The target was a type II toxin-antitoxin system RelE/ParE family toxin from Hyphomicrobiales.

Target sequence: MKIEFTRAAIRDLQSLRQHIGGNDPMAARRVGERILQAVDIVRKNPGIGRLIDRDNVREWSIPGLPYVIPYRASKDQLEILRVFHVRRRRPDHWL

Starting minibinder sequence: SEAEELRIEALMLLASFAFEDEGISAEEIAEILGMSLSEFREMVRIYKKRLKEYRESGKSPDGIYTPEEQKRDYEAAEKLEKELEELEQ

Predicted starting complex, target first:
Amino acid sequence: MKIEFTRAAIRDLQSLRQHIGGNDPMAARRVGERILQAVDIVRKNPGIGRLIDRDNVREWSIPGLPYVIPYRASKDQLEILRVFHVRRRRPDHWL
Amino acid sequence: SEAEELRIEALMLLASFAFEDEGISAEEIAEILGMSLSEFREMVRIYKKRLKEYRESGKSPDGIYTPEEQKRDYEAAEKLEKELEELEQ
């Protein structure tokens, strides 16, 4: 299953990397690894996330981090829609 | 294709973040990505070439990158490439 990313997801990753400031320095050291592992988990188990929207959009909450990954899986493709902080409200509609 | 370009950019951002800020090795990153070391090194080379062309042309793919983001991403890719070269000895 091929992983694809939206432009919004890429901007989320850029912003996250630039603004990682940890309340816990040890947790901050592992954030990049944890996100990478979360994407891999979703690729291997595309049904693991909670179905949240009408267009087969699922959401995976990254364990131990305040980030979520909305995504859409099809037969050959995993599309990562965002990587964003749980305190941010979702837009009124997904992209 | 545009989709492949975005995929490479996203994977490289994640790889750079994991490598630079978390201190996990390039070998560990390659394993997580499901790539051989040579495949990962090739992806790094492609990404660096694209960043260089982007800077030289003055164009941003749809305004995704600032000049500061480009510089940081290029430097991170250089560090990854250097470690990958050391592993291939």

Every structure described here, and every gain, loss or neutral effect, was computed rather than measured.

The first step made the mutations F17Q, E22I and S60E in the binder, and predicted binding moved downward. Binder Phe17 had rested against target Leu16, Arg17, Ile20, Val31 and Gly32, while binder Glu22 had hydrogen-bonded to the target backbone at Arg30 and Val31. Binder Ser60 had no consistent contact. The variant could not be placed reliably. A polar glutamine plausibly suited that largely nonpolar patch poorly, but the effects were not separable. The starting design remained the parent sequence, the best so far and the basis for the next step.

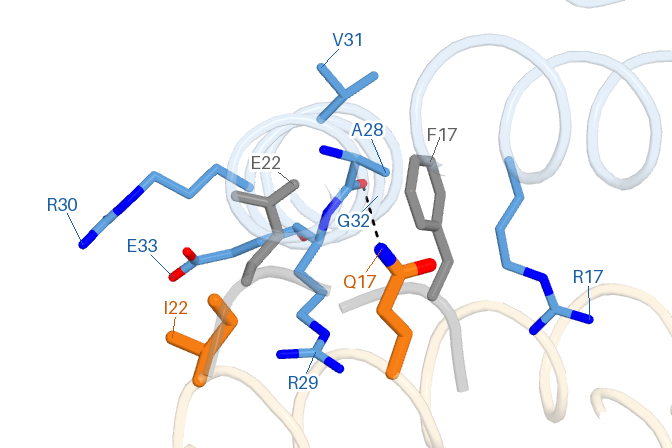
F17Q and E22I near target Arg17 and Ala28 through Glu33, with old side chains in gray, new ones in orange and target residues in blue. Each close-up shows one of several predicted models, with close polar atoms joined by dashes; the text goes by what most predictions agree on, which may be fewer bonds.

The effect of E9A, L14V and A18K was a probable impairment, and a large one. In the parent sequence, binder Glu9 touched target Ile10, binder Leu14 nestled among target Phe5, Leu13, Ile35 and Leu36, and binder Ala18 lay against target Gly32. No dependable complex emerged. Valine may have underfilled the hydrophobic patch, or lysine may have crowded a close approach between helices.

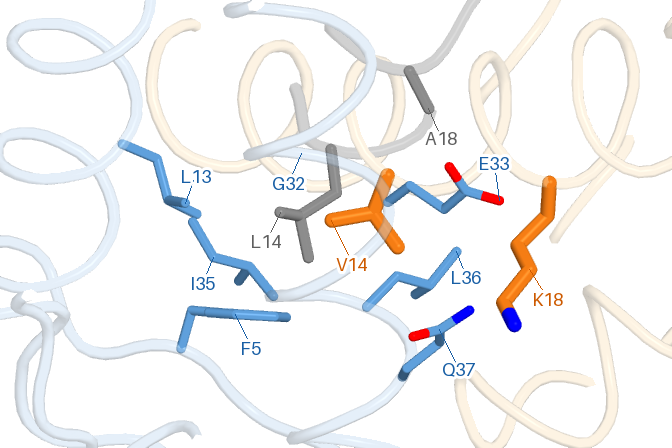
L14V and A18K with target Phe5, Leu13, Gly32, Ile35 and Leu36.

The binder next received L6F, F17Q and I64L, and the predicted outcome was a steep decline. Binder Leu6 had leaned on target Arg7 and Ile10, while binder Ile64 only grazed target Arg11 and Gln14. The variant's position on the target was uncertain. Removal of the binder's Phe17 ring, shared with the first step, was again a suspect, though it had not been isolated.

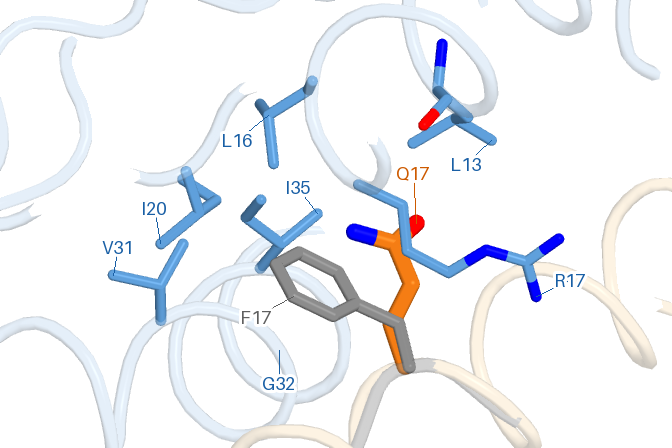
F17Q laid onto the earlier design's pose, near target Leu16, Arg17, Ile20, Val31 and Gly32.

With L13K, predicted binding moved sharply upward. Leu13, on the binder's first helix, had simply rested against target Gln14. Lysine hydrogen-bonded to that glutamine and also packed against target Ile10. It seemed to suit a border between nonpolar and polar surface, offering a hydrocarbon stem to one and an amino group to the other. Elsewhere, binder Asp21 gained a salt bridge to target Arg17 and binder Glu22 a hydrogen bond to the backbone of target Gly32, while binder Glu4 lost its bridge to target Lys2. This variant became the parent sequence.

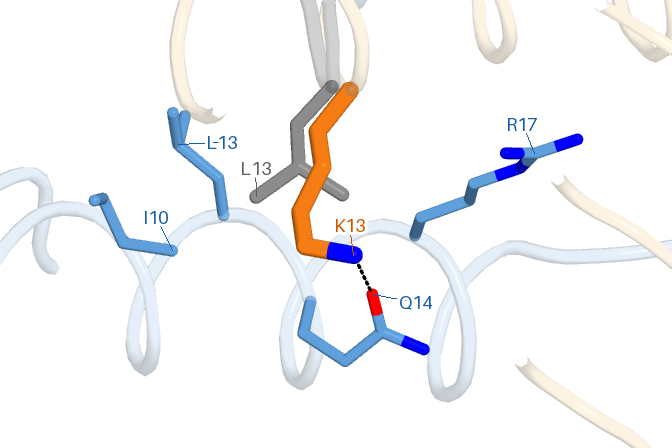
L13K with target Ile10, Leu13, Gln14 and Arg17.

E4Q, A10S and E20K together were predicted to be a severe impairment. Binder Glu4 and Glu20 had only brushed target Lys2 and Arg17, respectively, whereas binder Ala10 sat against target Phe5 and Ile10. The variant had no trustworthy bound arrangement. Burying a serine hydroxyl there may have been costly, as may removing negative charge near basic target residues.

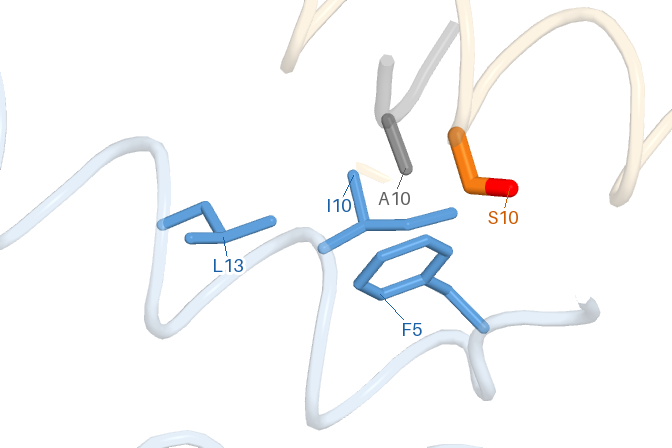
A10S with target Phe5, Ile10 and Leu13.

A change was made to the binder's second helix, L33R, and the computed outcome was a large decline. Leucine had made a hydrophobic contact with target Leu36, and with arginine the binder found no convincing placement. A long, charged side chain was presumably a poor match for this nonpolar spot.

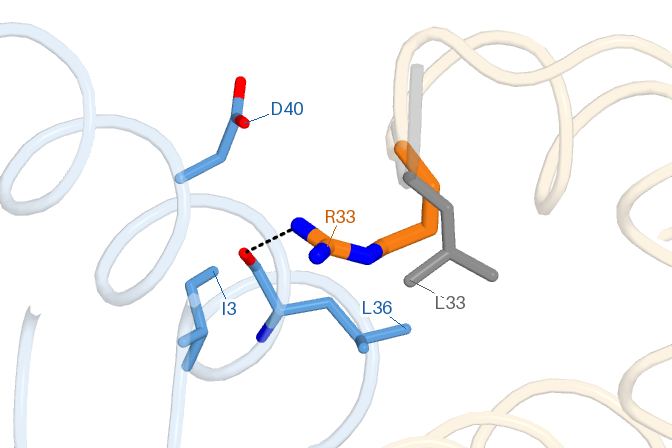
L33R with target Ile3, Leu36 and Asp40.

For F17M, the direction of predicted binding was steeply downward. Methionine kept the contacts with target Leu16 and Arg17 but gave up those with Ile20, Val31 and Gly32. Gains elsewhere, including a restored salt bridge from binder Glu4 to target Lys2, did not compensate. This step isolated position 17 and suggested that hydrophobicity was not enough: the broad ring spanned two target helices in a way that a slender, flexible chain did not.

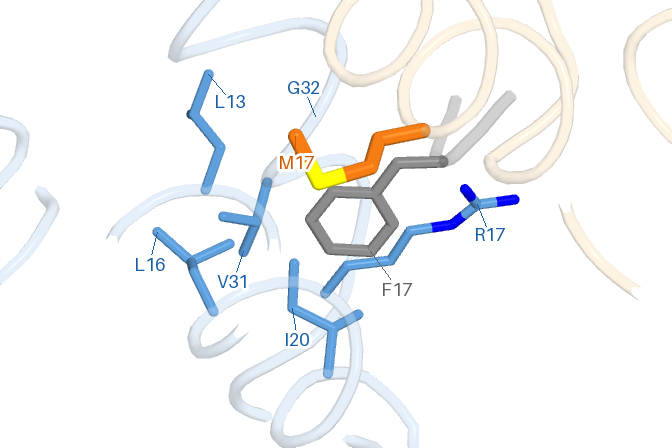
F17M with target Leu16, Arg17, Ile20, Val31 and Gly32.

R72W, in the binder's fourth helix, was a probable impairment of large size. Binder Arg72 had lain against target Arg17, bringing like charges close together. Tryptophan kept the contact and removed the apparent repulsion, so the local contacts did not explain the result. An awkward-looking charge pair was not necessarily a defect.

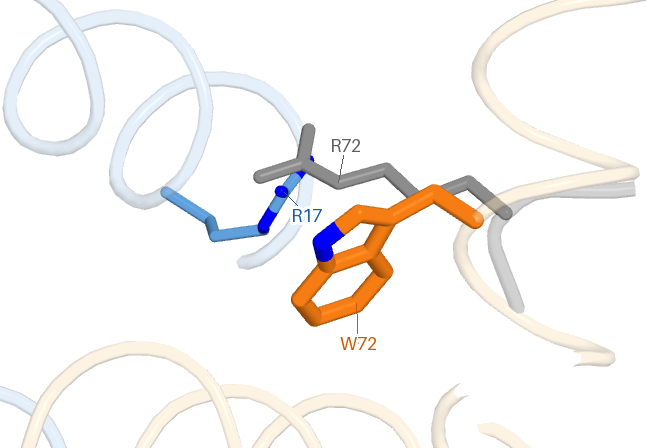
R72W beside target Arg17.

The next step introduced A10V, E22A and D62N, and the outcome for modelled binding was a sharp decline. Binder Ala10 had fitted against target Phe5 and Ile10, binder Glu22 had hydrogen-bonded to the target backbone from Val31 to Glu33, and binder Asp62 had formed a salt bridge with target Arg7. No reliable complex was obtained. Crowding by valine, which also favors helices less than alanine does, or loss of the polar contacts could have been responsible.

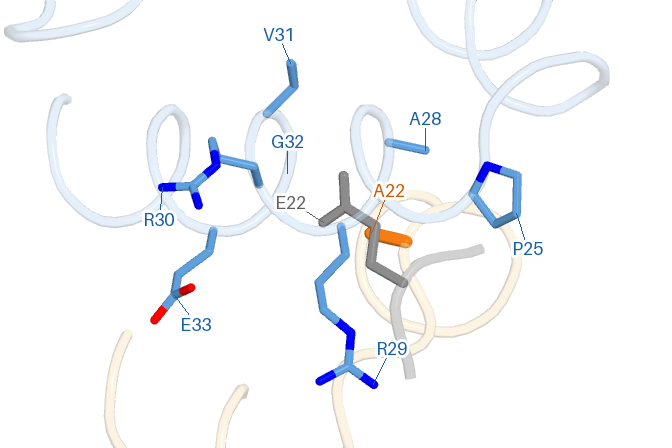
E22A with target Pro25 and Ala28 through Glu33.

R7W sent predicted binding far downward. The binder's Arg7 had lain along Ile3 in a target strand, and the variant could not be positioned with confidence. A rigid, bulky indole perhaps could not follow the strand as flexible arginine had.

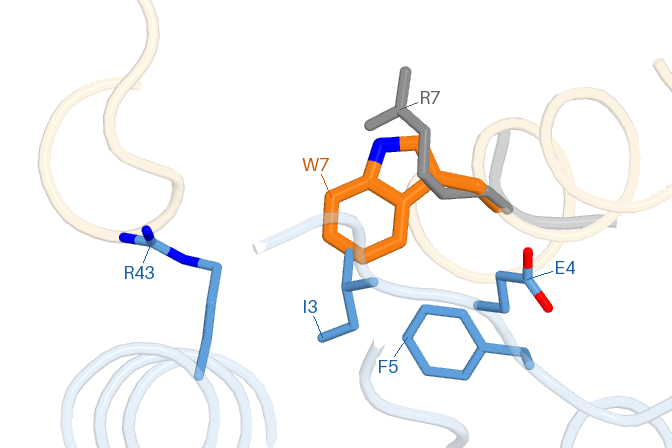
R7W laid onto the earlier design's pose, near target Ile3, Glu4, Phe5 and Arg43.

E9D was a probable wash. The shorter aspartate only skimmed target Ile10, where glutamate had packed against it, and binder Glu69 gained a hydrogen bond to target Gln18. Glutamate's contact apparently contributed little, or its loss was offset. The mutation was not carried forward.

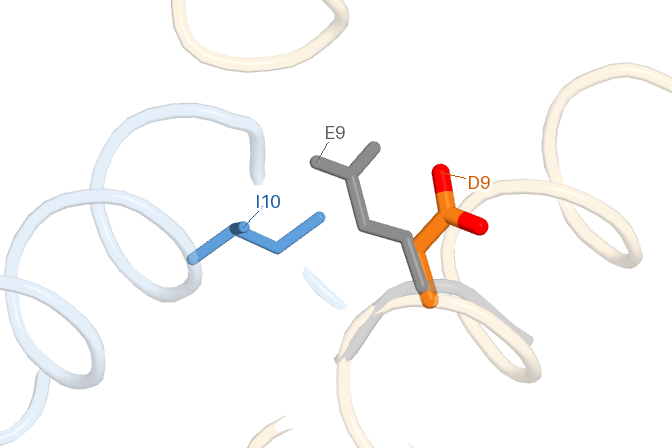
E9D beside target Ile10.

The binder was then changed by K13R, with a large decline as the predicted outcome. Lysine had touched target Ile10 and hydrogen-bonded to target Gln14, but the arginine variant had no well-defined placement. Since both residues are positive, lysine's advantage probably depended on its reach and compact tip as opposed to charge alone.

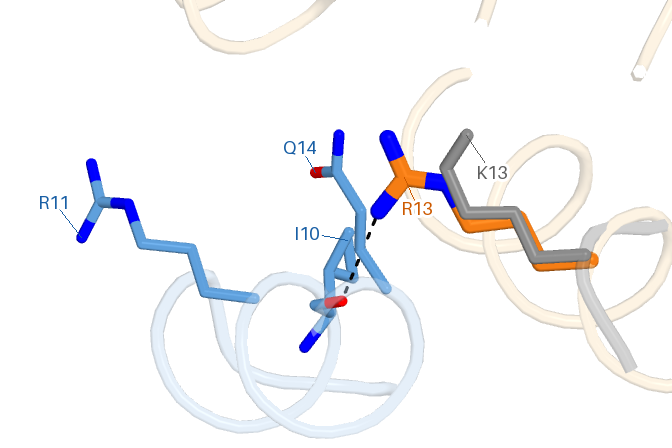
K13R with target Ile10, Arg11 and Gln14.

With A15W, expected binding fell a long way. Binder Ala15 had made only glancing contact with target Leu36, and no credible complex was found with tryptophan. A light contact did not guarantee spare room, and the ring may have collided with the target or with the binder itself.

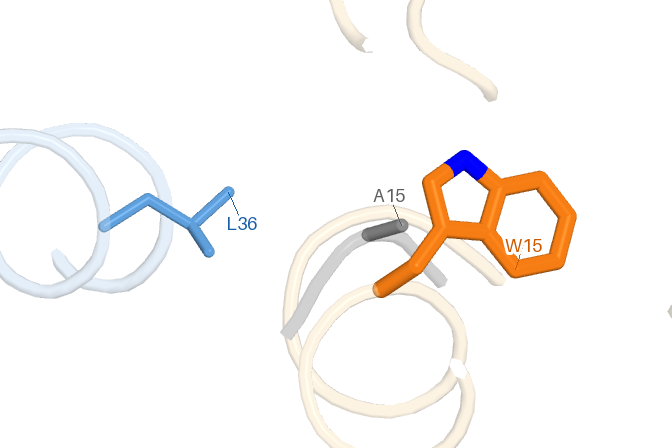
A15W beside target Leu36.

E9I was a probable improvement. Like glutamate, isoleucine packed against target Ile10, but it offered an entirely nonpolar surface, plausibly a better match. A binder loop also changed its contacts: Asp62 traded its salt bridge with target Arg7 for packing against target Ile10, and the backbone of binder Pro61 hydrogen-bonded to target Arg7. E9I joined L13K in the parent sequence.

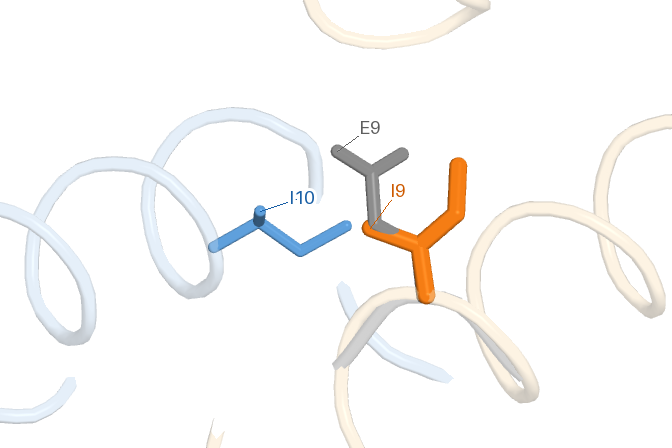
E9I beside target Ile10.

A10G, E22A and I32R were made together, and the outcome for predicted binding was an improvement. Binder Gly10 only grazed target Phe5 and Ile10, where alanine had packed. Binder Ala22 gave up glutamate's hydrogen bonds and lay against target Arg29, Gly32 and Glu33. Binder Ile32 had touched target Glu33, Leu36 and Gln37; arginine kept the Leu36 contact, formed a salt bridge with target Asp40 and hydrogen-bonded through its backbone to target Arg43. The new charge pair was an attractive explanation, but no mutation could be credited individually. All three entered the parent sequence.

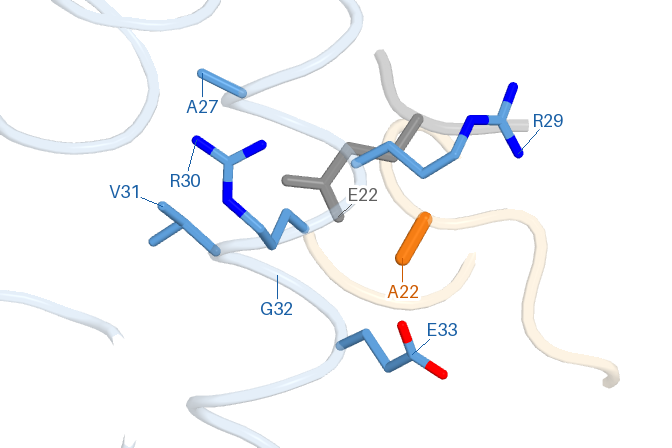
E22A with target Ala27 and Arg29 through Glu33.

L33I moved predicted binding in neither direction. Leucine had packed against target Leu36, while isoleucine lightly touched target Ile3, Leu36 and Arg43. Set beside L33R, this suggested that nonpolar character mattered more here than exact shape. The parent sequence kept leucine.

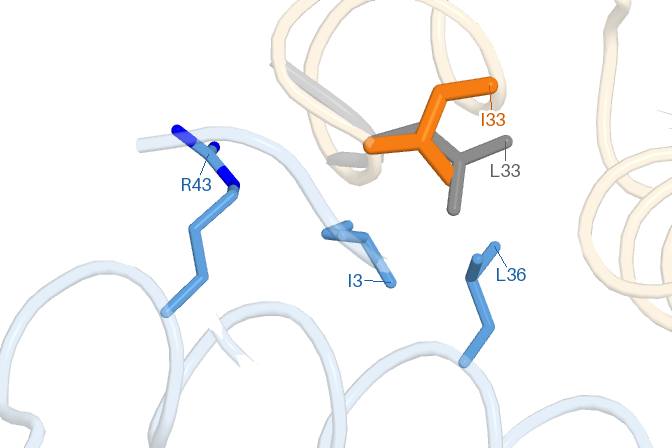
L33I with target Ile3, Leu36 and Arg43.

G10V, S16W and F17I amounted to a major predicted impairment. Binder Gly10 had lain near target Phe5, Ile10 and Leu13, the backbone of binder Ser16 had hydrogen-bonded to target Arg17, and binder Phe17 had covered target Arg17, Val31 and Gly32. The new bound geometry was uncertain. The result echoed earlier steps with valine at position 10 or no ring at 17, although tryptophan could also have contributed.

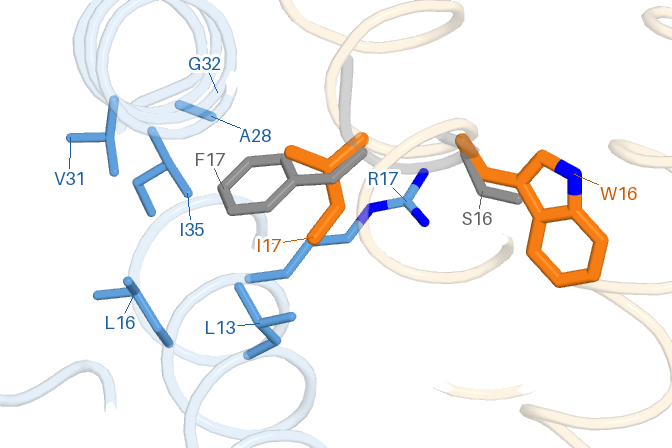
F17I and S16W laid onto the earlier design's pose, near target Leu13, Arg17, Val31 and Gly32.

The binder was given G23W, E31D and G63W, and the computed outcome was essentially no change. Both loop glycines had scarcely reached the target. Binder Trp23 now lay on target Arg29, and binder Trp63 on target Arg7, Ile10 and Arg11, while binder Asp31 preserved a backbone hydrogen bond to target Arg43. Other contacts were exchanged, including loss of the bond from binder Pro61 to target Arg7, which may have offset the added packing. These mutations were not kept.

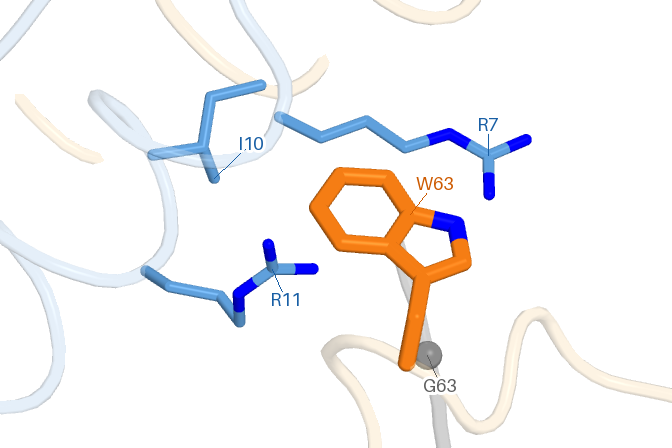
G63W with target Arg7, Ile10 and Arg11.

For L6F, predicted binding stayed about level. Phenylalanine covered target Arg7 and Ile10 as leucine had. Binder Asp62 regained its salt bridge to target Arg7, while binder Glu20 lost one to target Arg17. The site seemed to accept either hydrophobic residue, which made L6F a less likely cause of the earlier decline alongside F17Q and I64L. Leucine was retained.

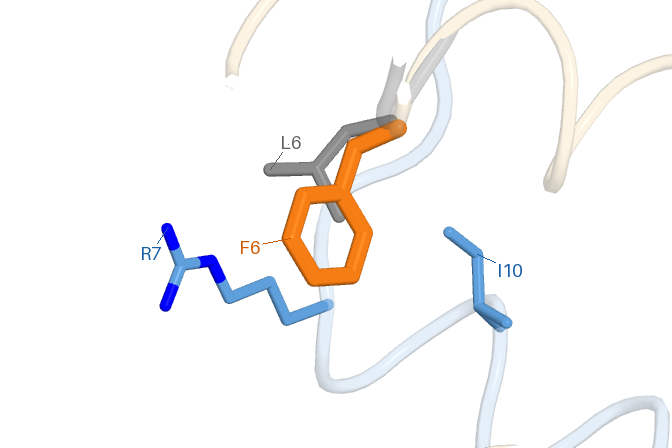
L6F with target Arg7 and Ile10.

The best design overall carried E9I, A10G, L13K, E22A and I32R. It was predicted to bind far better than the starting design, and its interface was modelled with confidence.

Final sequence: SEAEELRIIGLMKLASFAFEDAGISAEEIAERLGMSLSEFREMVRIYKKRLKEYRESGKSPDGIYTPEEQKRDYEAAEKLEKELEELEQ

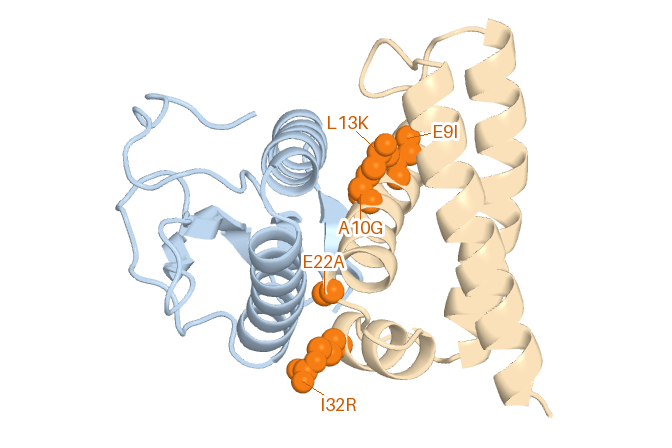
The whole final complex, with the target in pale blue, the binder in pale orange and side chains that differ from the start as orange spheres.

The predictions favored a binder whose first helix carried most of the interface. The clearest preferences were for phenylalanine at binder position 17, spanning target Arg17, Val31 and Gly32, and for lysine at 13, reaching target Gln14. Around target Ile10, they favored isoleucine over an acidic residue at binder position 9 and accepted leucine or phenylalanine at 6. Arginine was preferred to tryptophan at binder position 7, beside the target strand. In the final model, binder Leu11 covered target Ile3 and Phe5, binder Leu14 met target Ile35, Leu36 and Val39, and binder Glu20 and Asp21 paired with target Arg17, although none of these was tested alone.

On the binder's second helix, the predictions favored leucine or isoleucine at 33, near target Leu36. Arginine at binder position 32, facing target Asp40, was favored as part of a set with glycine at 10 and alanine at 22. They weighed against methionine at binder position 17, arginine at 13 or 33, and tryptophan at 7, 15 or 72. Serine or valine at 10 and glutamine or isoleucine at 17 also looked best avoided, though that evidence came only from combined mutations. Added aromatic bulk in the binder's loops enlarged the modelled contact at those positions without a predicted gain in binding.